# Mutants of a minibinder against a Sce7726 family protein

The target is a Sce7726 family protein from Gammaproteobacteria.

Target sequence: MTLNDPEIRIALKEYLLRLPTKPQVILEELHVHKGNAIADLVAVYKEPHCYEIKGDNDNITRIEKQGFFYNLVFNKITLVTTQKHLNNALSKAPAHWGIIVVSHDDCKFKIKHHRKASNNPFFNKEKAIQTLWRQEMISIIQEQKLDISLKLNKTDLASNLASLLNKGTIHTNVAKMLTARSFAKAQSH

Starting binder sequence: GLEEVVEIAEEVVEMYENGEGGDRPAAFREIVRMARIVVAGSDDPNVSDEEREAMLRRLDRLLERVQ

This is the structural model for those sequences.
Amino acid sequence: MTLNDPEIRIALKEYLLRLPTKPQVILEELHVHKGNAIADLVAVYKEPHCYEIKGDNDNITRIEKQGFFYNLVFNKITLVTTQKHLNNALSKAPAHWGIIVVSHDDCKFKIKHHRKASNNPFFNKEKAIQTLWRQEMISIIQEQKLDISLKLNKTDLASNLASLLNKGTIHTNVAKMLTARSFAKAQSH
Amino acid sequence: GLEEVVEIAEEVVEMYENGEGGDRPAAFREIVRMARIVVAGSDDPNVSDEEREAMLRRLDRLLERVQ
Repeated sequence: MTLNDPEIRIALKEYLLRLPTKPQVILEELHVHKGNAIADLVAVYKEPHCYEIKGDNDNITRIEKQGFFYNLVFNKITLVTTQKHLNNALSKAPAHWGIIVVSHDDCKFKIKHHRKASNNPFFNKEKAIQTLWRQEMISIIQEQKLDISLKLNKTDLASNLASLLNKGTIHTNVAKMLTARSFAKAQSH
Repeated sequence: GLEEVVEIAEEVVEMYENGEGGDRPAAFREIVRMARIVVAGSDDPNVSDEEREAMLRRLDRLLERVQ
């Protein structure tokens, strides 16, 4: 069976929901870095975890271009691909990226971790905050009781938040805002 | 834009040169290499061929600084 994005995406979502630790939400097609990249799937735990999907017919070398932007925004990144692309994934994906291979046999999907994601040494606090909407940044300022002018533009709000918050606090708050964003869309009247 | 990509790569190399990445030059080289791929593969109509080539030369100099 040829495994492309739609099949892999379904298998991945089912797999993540079976694990003992479940994501708060799963977001798809999340725009990052002012839209310069689109993350296929983001599982939101205490921090966001980006899953990039490359199926049998995808060009695996595109992970190098997309990966530049993911490396700025996410602390955990996992490439989800197929056996066809495994050797290229191992050579081209940064060492801190996780690698999952999806296969299909006898009407069942199999998921194999070739390596787990580790902390991203290039994680950028300001770029991660920039994935949020302006109102989400304002919510963080108010909840954290930070001395930041609410009149600042988005870029300056993100810069000031990055200067005052440590990485752990940023991970938790970005995860909270992305989760709330998902539920707000589901609750629209 | 593409200039921001080059500026980020410059910041990453400064992190490396200031010792913030420890003895992991391969990781720093990889992020700069990714920036080069972004610039080389862009079809941004607001960036001339000459500007793109200058950006690529800046990135190649950064790669030389990360051994």

All structures here are computed, and each mutation's effect is inferred from the modelled interface rather than measured.

## 1. E4S

Problem: The starting binder is the first template. What happens when Glu4, in its first helix, is shortened to serine?

Solution: E4S brings a predicted loss, so the template keeps Glu4. The glutamate forms a salt bridge with target Lys127, whereas the mutant cannot be placed reliably on the target. Serine is probably too small to engage the lysine or offer anything in exchange.

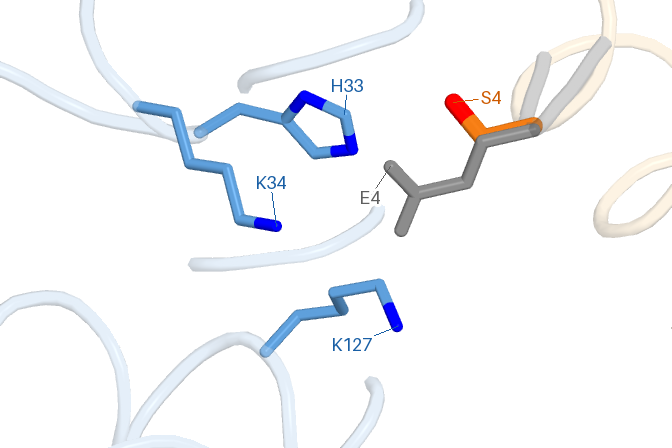
E4S beside target His33, Lys34 and Lys127, with the old side chain gray, the new one orange and target residues blue. In every panel, a dashed line is a polar contact in that particular model; only those that persist from model to model count as bonds in the text.

## 2. I31T

Problem: Ile31 lies in the binder's second helix. How does the smaller, more polar threonine compare?

Solution: I31T leaves the prediction about level, and Ile31 stays. Isoleucine rests against target Phe68, Asn71 and Phe122, while threonine keeps only Phe122. The contacts do not explain why the smaller footprint costs so little.

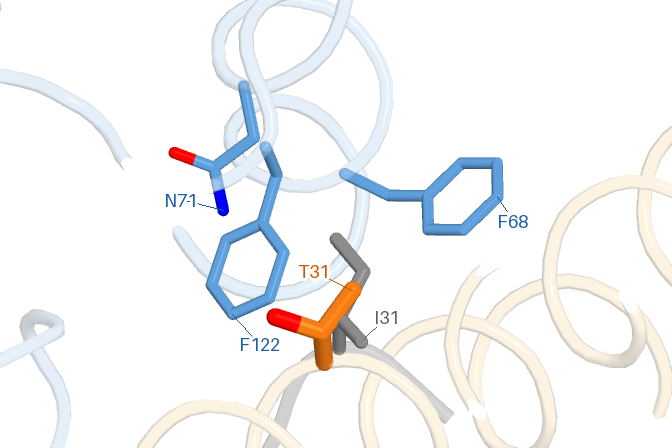
I31T with target Phe68, Asn71 and Phe122.

## 3. A27S

Problem: What comes of adding a hydroxyl to binder Ala27, in the second helix, to make serine?

Solution: The result is a predicted gain, and A27S enters the template. Both alanine and serine lie against Phe122 in a target loop, so the contacts reveal no cause. A small polar group may simply suit these surroundings better.

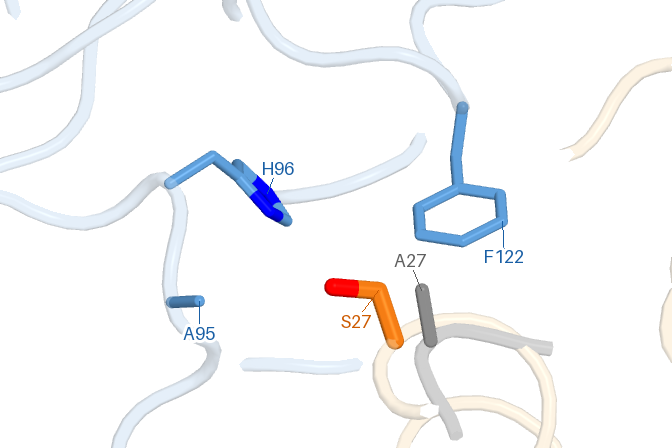
A27S near target Ala95, His96 and Phe122.

## 4. V38M

Problem: Farther along the second helix, binder Val38 becomes methionine. How does a longer nonpolar side chain fare?

Solution: V38M causes a large predicted loss and is set aside. Valine fits against Lys65, Phe68 and Phe69 on a target helix, but the mutant has no dependable docked position. The space may be too tight for methionine's extra length.

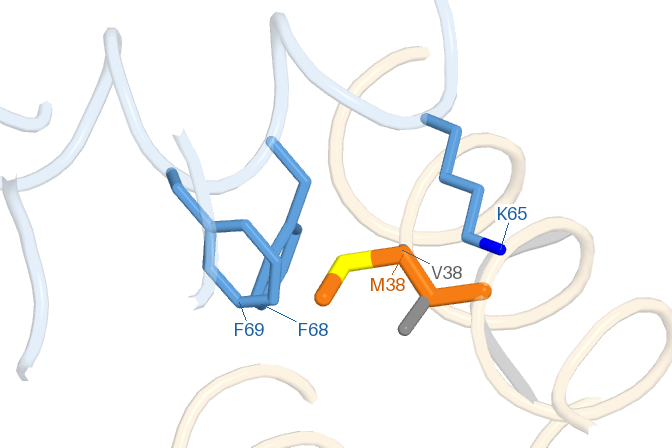
V38M laid onto the template's pose, with target Lys65, Phe68 and Phe69.

## 5. M34R

Problem: What follows when arginine replaces Met34 in the binder's second helix?

Solution: A large predicted loss follows M34R, and methionine is retained. Met34 touches target Glu64, Phe68 and Pro94; with arginine, the arrangement of the complex becomes uncertain. Although Glu64 might look like a charge partner, the phenyl and proline rings probably make this a poor place to bury a charge.

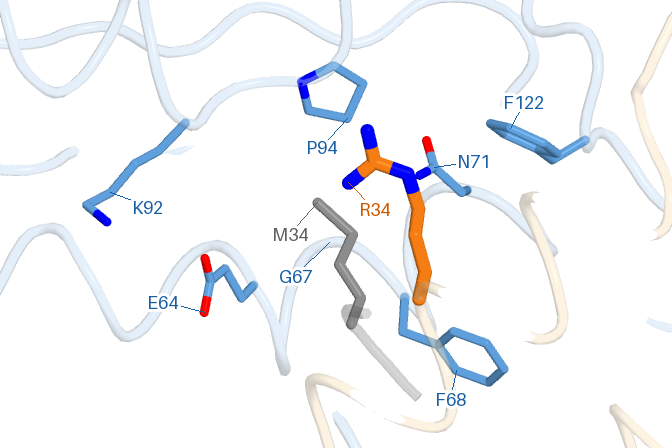
M34R among target residues including Glu64, Gly67, Phe68 and Pro94.

## 6. E30Q

Problem: Binder Glu30, in the second helix, becomes glutamine, which is similar in size but uncharged. What is the effect?

Solution: E30Q gives a large predicted gain and joins A27S in the template. Glu30 sits close to target Glu64, another negative charge, while Gln30 settles against target Pro94. Relief of that repulsion is a likely cause, perhaps helped by the new packing.

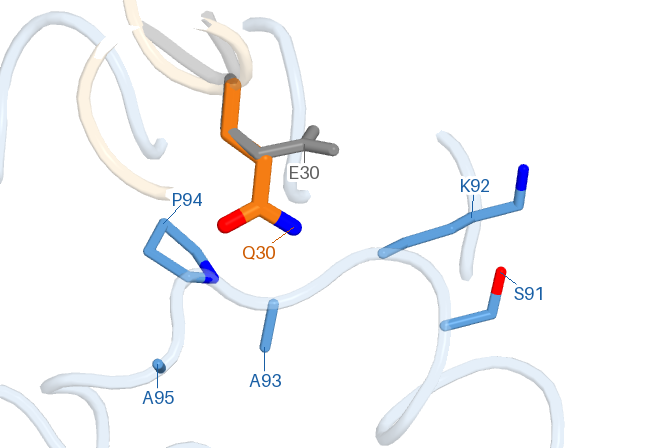
E30Q beside the target stretch from Ser91 to Ala95, including Pro94.

## 7. R24N

Problem: Arg24 sits in a binder loop. Does exchanging it for the shorter, neutral asparagine matter?

Solution: R24N makes no clear difference to the prediction and is not adopted. Arginine leans on target His96 and hydrogen-bonds to target Ser118, whereas asparagine only grazes target Ala95. The arginine's interactions therefore seem to contribute little.

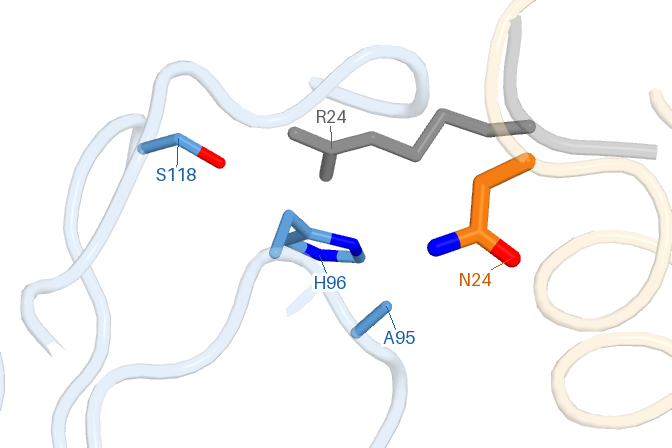
R24N with target Ala95, His96 and Ser118.

## 8. I31R

Problem: How does the binder respond to a long, positively charged arginine in place of Ile31?

Solution: With I31R the predicted loss is large, and the template is unchanged. Isoleucine's packing against target Phe68, Asn71 and Phe122 gives way to a complex that cannot be modelled with confidence. This largely aromatic patch tolerates neutral threonine, so arginine's charge, perhaps with its length, is the likely difficulty.

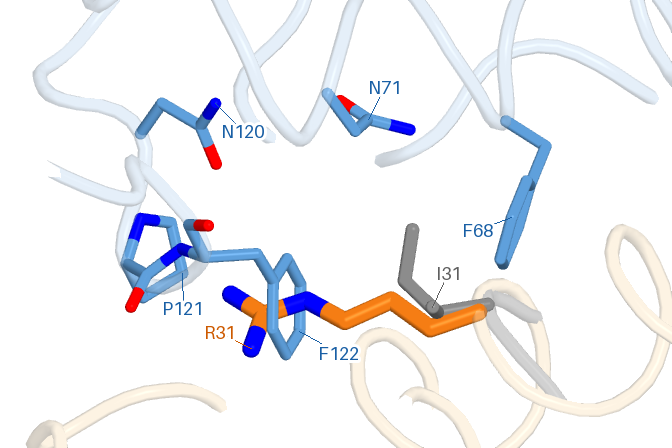
I31R laid onto the template's pose, with target residues including Phe68, Asn71 and Phe122.

## 9. I31F

Problem: What if binder Ile31 instead becomes phenylalanine, with its broad aromatic ring?

Solution: I31F produces a large predicted gain and is carried forward with A27S and E30Q. Phe31 keeps the contacts with target Phe68, Asn71 and Phe122 and also reaches Leu72, suggesting that it fills the hydrophobic patch more completely. Elsewhere, binder Arg24 picks up target Pro121, and binder Ile8 loses touch with target Phe68.

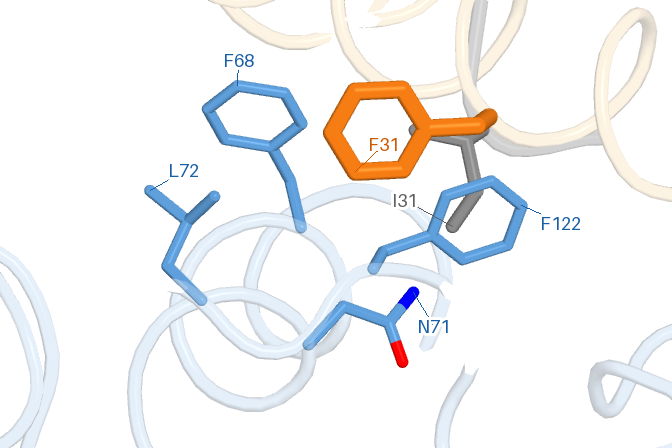
I31F with target Phe68, Asn71, Leu72 and Phe122.

## 10. G41D

Problem: Gly41 in the binder's second helix has no side chain. What does an acidic aspartate do there?

Solution: G41D is predicted to be roughly neutral, so glycine remains. Gly41 only brushes target Lys65, and aspartate makes fuller contact with it. Despite the opposite charges, no salt bridge appears, and the added contact seems to be worth little.

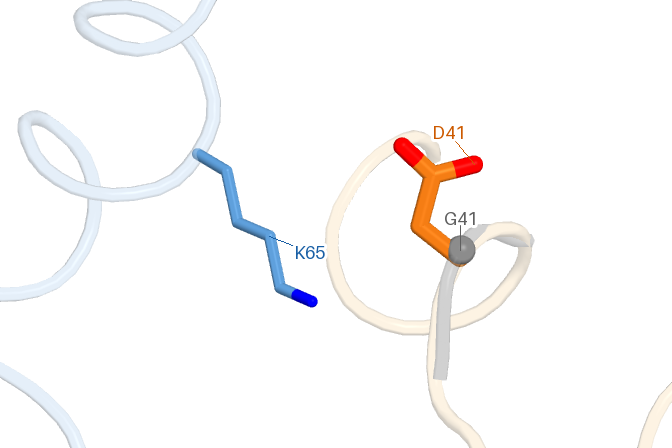
G41D beside target Lys65.

## 11. E4W

Problem: Back in the first helix, how does a bulky tryptophan compare with binder Glu4?

Solution: Neither a gain nor a loss is predicted for E4W, and Glu4 stays. In this template, glutamate hydrogen-bonds to target His33 and pairs with target Lys127. Tryptophan instead spreads over target His33, Phe68, Phe69, Leu72 and Lys127, and binder Ile8 now meets that lysine too. The packing plausibly makes up for the lost polar bonds, as serine cannot.

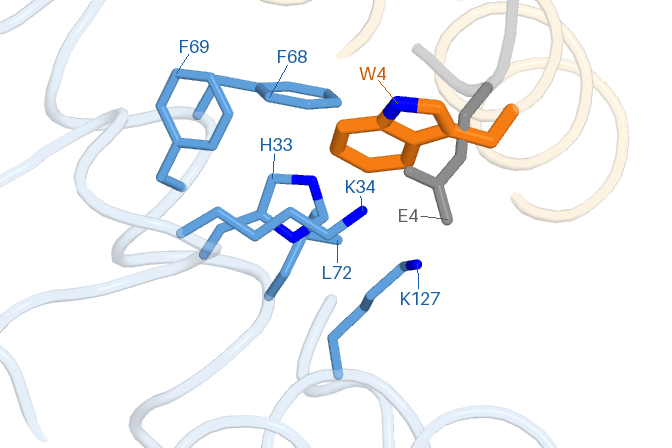
E4W with target His33, Lys34, Phe68, Phe69, Leu72 and Lys127.

## 12. M34K

Problem: Lysine is unbranched and flexible like methionine, but ends in a positive charge. What happens when it replaces binder Met34?

Solution: M34K leads to a large predicted loss and is dropped. Met34 nestles against target Glu64, Gly67, Phe68 and Pro94, while the mutant finds no well-defined placement. Together with M34R, this suggests that the site disfavors a positive charge.

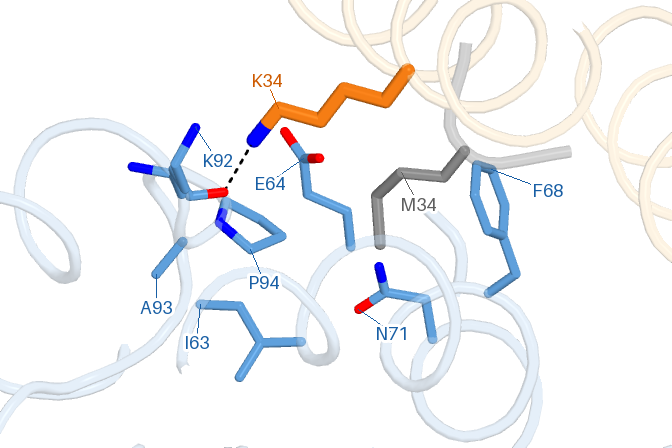
M34K among target residues including Glu64, Phe68, Asn71 and Pro94.

## 13. A35L

Problem: What is the effect of enlarging binder Ala35, in the second helix, to leucine?

Solution: The prediction shows a large loss for A35L, so alanine is kept. Its methyl group sits directly against target Phe68, and no trustworthy binding geometry emerges with leucine. The larger side chain probably stops the binder and target helices from approaching closely.

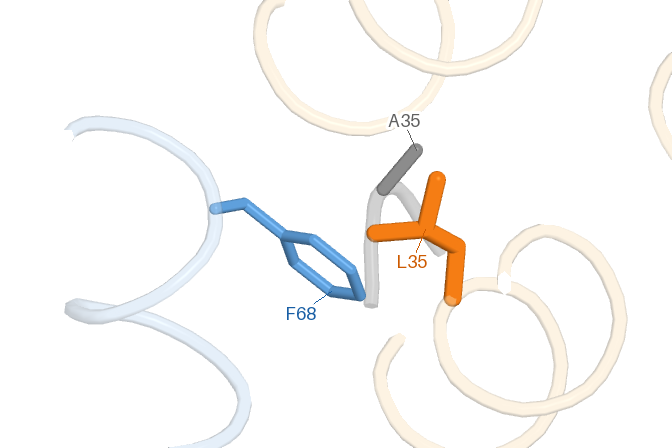
A35L next to target Phe68.

## 14. F31M

Problem: Binder Phe31 gives up its ring for the flexible chain of methionine. How does this mutant fare?

Solution: F31M comes out about even in the prediction, and the template retains Phe31. Both residues contact target Phe68, Asn71, Leu72 and Phe122, so nonpolar reach may matter more than aromaticity. Binder Ile8 also regains target Phe68, while binder Glu4 loses its hydrogen bond to target His33 and binder Arg24 leaves target Pro121.

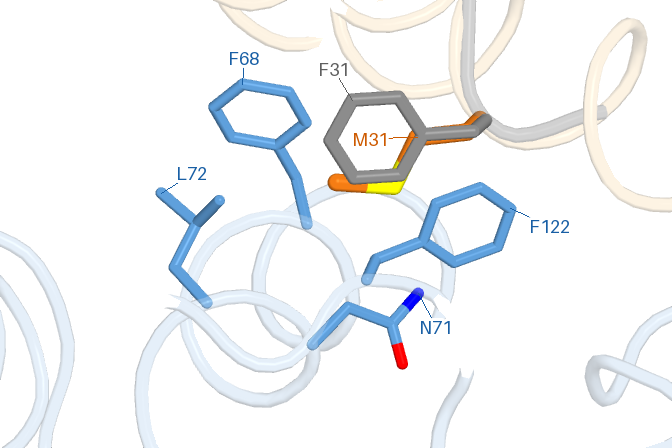
F31M with target Phe68, Asn71, Leu72 and Phe122.

## 15. V38E

Problem: What does a negatively charged glutamate do in place of binder Val38?

Solution: V38E incurs a large predicted loss and is not kept. Valine contacts target Lys65, Phe68 and Phe69, but glutamate holds only Phe69 and forms no salt bridge with the lysine. It probably pays both for lost packing and for putting a carboxylate against a nonpolar surface.

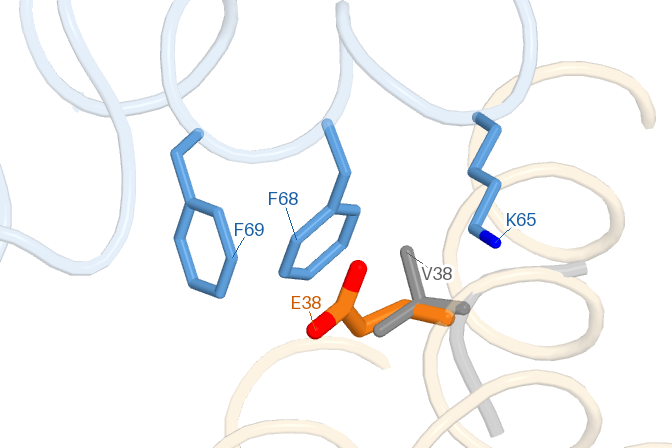
V38E with target Lys65, Phe68 and Phe69.

## 16. V38A

Problem: And if binder Val38 is trimmed to alanine?

Solution: There is a predicted loss with V38A, though a milder one than with methionine or glutamate, and valine stays. Alanine still touches target Phe68 and Phe69 but no longer reaches Lys65. Binder Val5 gains contact with target Phe69, apparently without making up the difference. The site seems to prefer a nonpolar group of about valine's size.

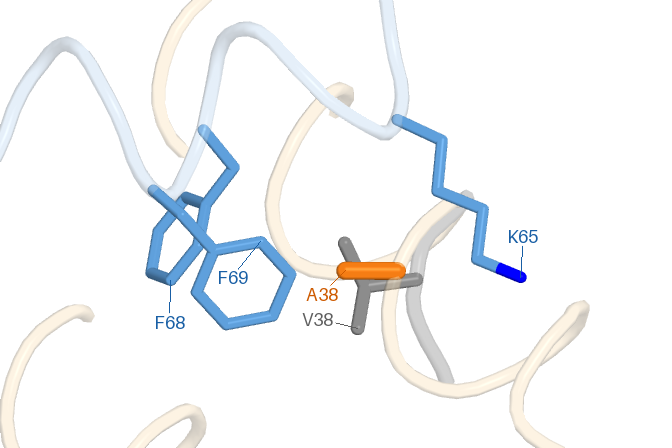
V38A with target Lys65, Phe68 and Phe69.

## 17. I37V

Problem: Binder Ile37, in the second helix, loses a carbon to become valine. What changes?

Solution: The prediction is essentially unchanged by I37V, and Ile37 remains. Either side chain lies against target Glu64 and Lys65, so isoleucine's extra carbon appears dispensable.

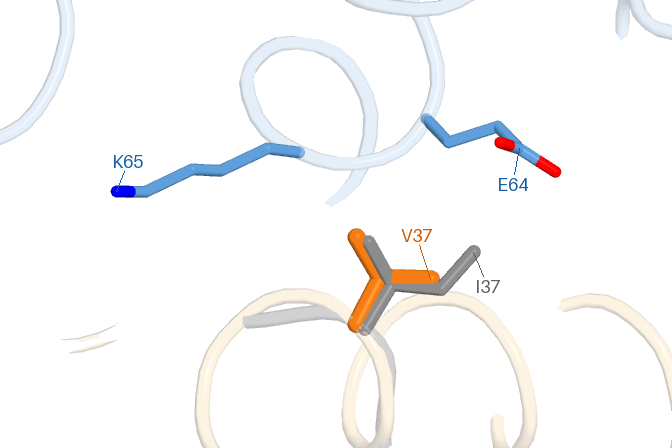
I37V beside target Glu64 and Lys65.

## 18. V5I

Problem: In the first helix, binder Val5 grows by a carbon to become isoleucine. What is the outcome?

Solution: V5I has no appreciable predicted effect and is left out. Valine touches target Phe68, and isoleucine extends to Phe69 as well. As with G41D, more contact does not necessarily improve a design.

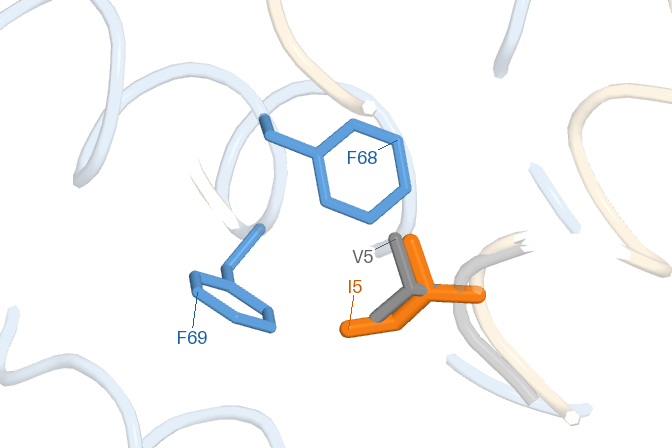
V5I beside target Phe68 and Phe69.

## The final template and what the target favors

The best design carries A27S/E30Q/I31F. It shows a large predicted gain over the starting binder, and its interface is modelled with confidence.

Final binder sequence: GLEEVVEIAEEVVEMYENGEGGDRPASFRQFVRMARIVVAGSDDPNVSDEEREAMLRRLDRLLERVQ

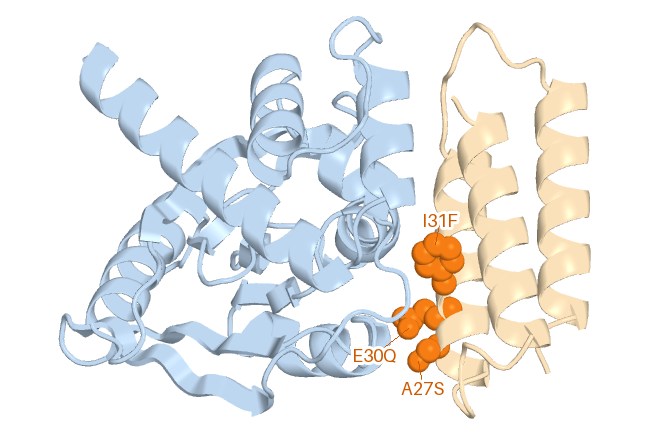
The whole final complex, with the target pale blue, the binder pale orange and the side chains of A27S/E30Q/I31F as orange spheres.

The predictions favor a binder whose second helix lays closely fitted nonpolar side chains over target Phe68, Phe69, Leu72, Pro94 and Phe122. Binder positions 31, 34, 35 and 38 appear to carry this core. Position 31 does best with phenylalanine or methionine, both of which reach target Leu72. Among the residues tried, methionine suits position 34, the small alanine position 35 and the compact valine position 38.

Around that core, the predictions prefer neutral glutamine at binder position 30 and serine at 27. Position 4 does comparably well with glutamate's polar bonds or tryptophan's broad packing. Binder positions 5, 24, 37 and 41 tolerate the substitution tried at each, without benefit.

For predicted binding, the binder features to avoid are a positive charge at 31 or 34, a negative charge at 30 or 38, extra bulk at 35 or 38, and a very small side chain at 4 or 38.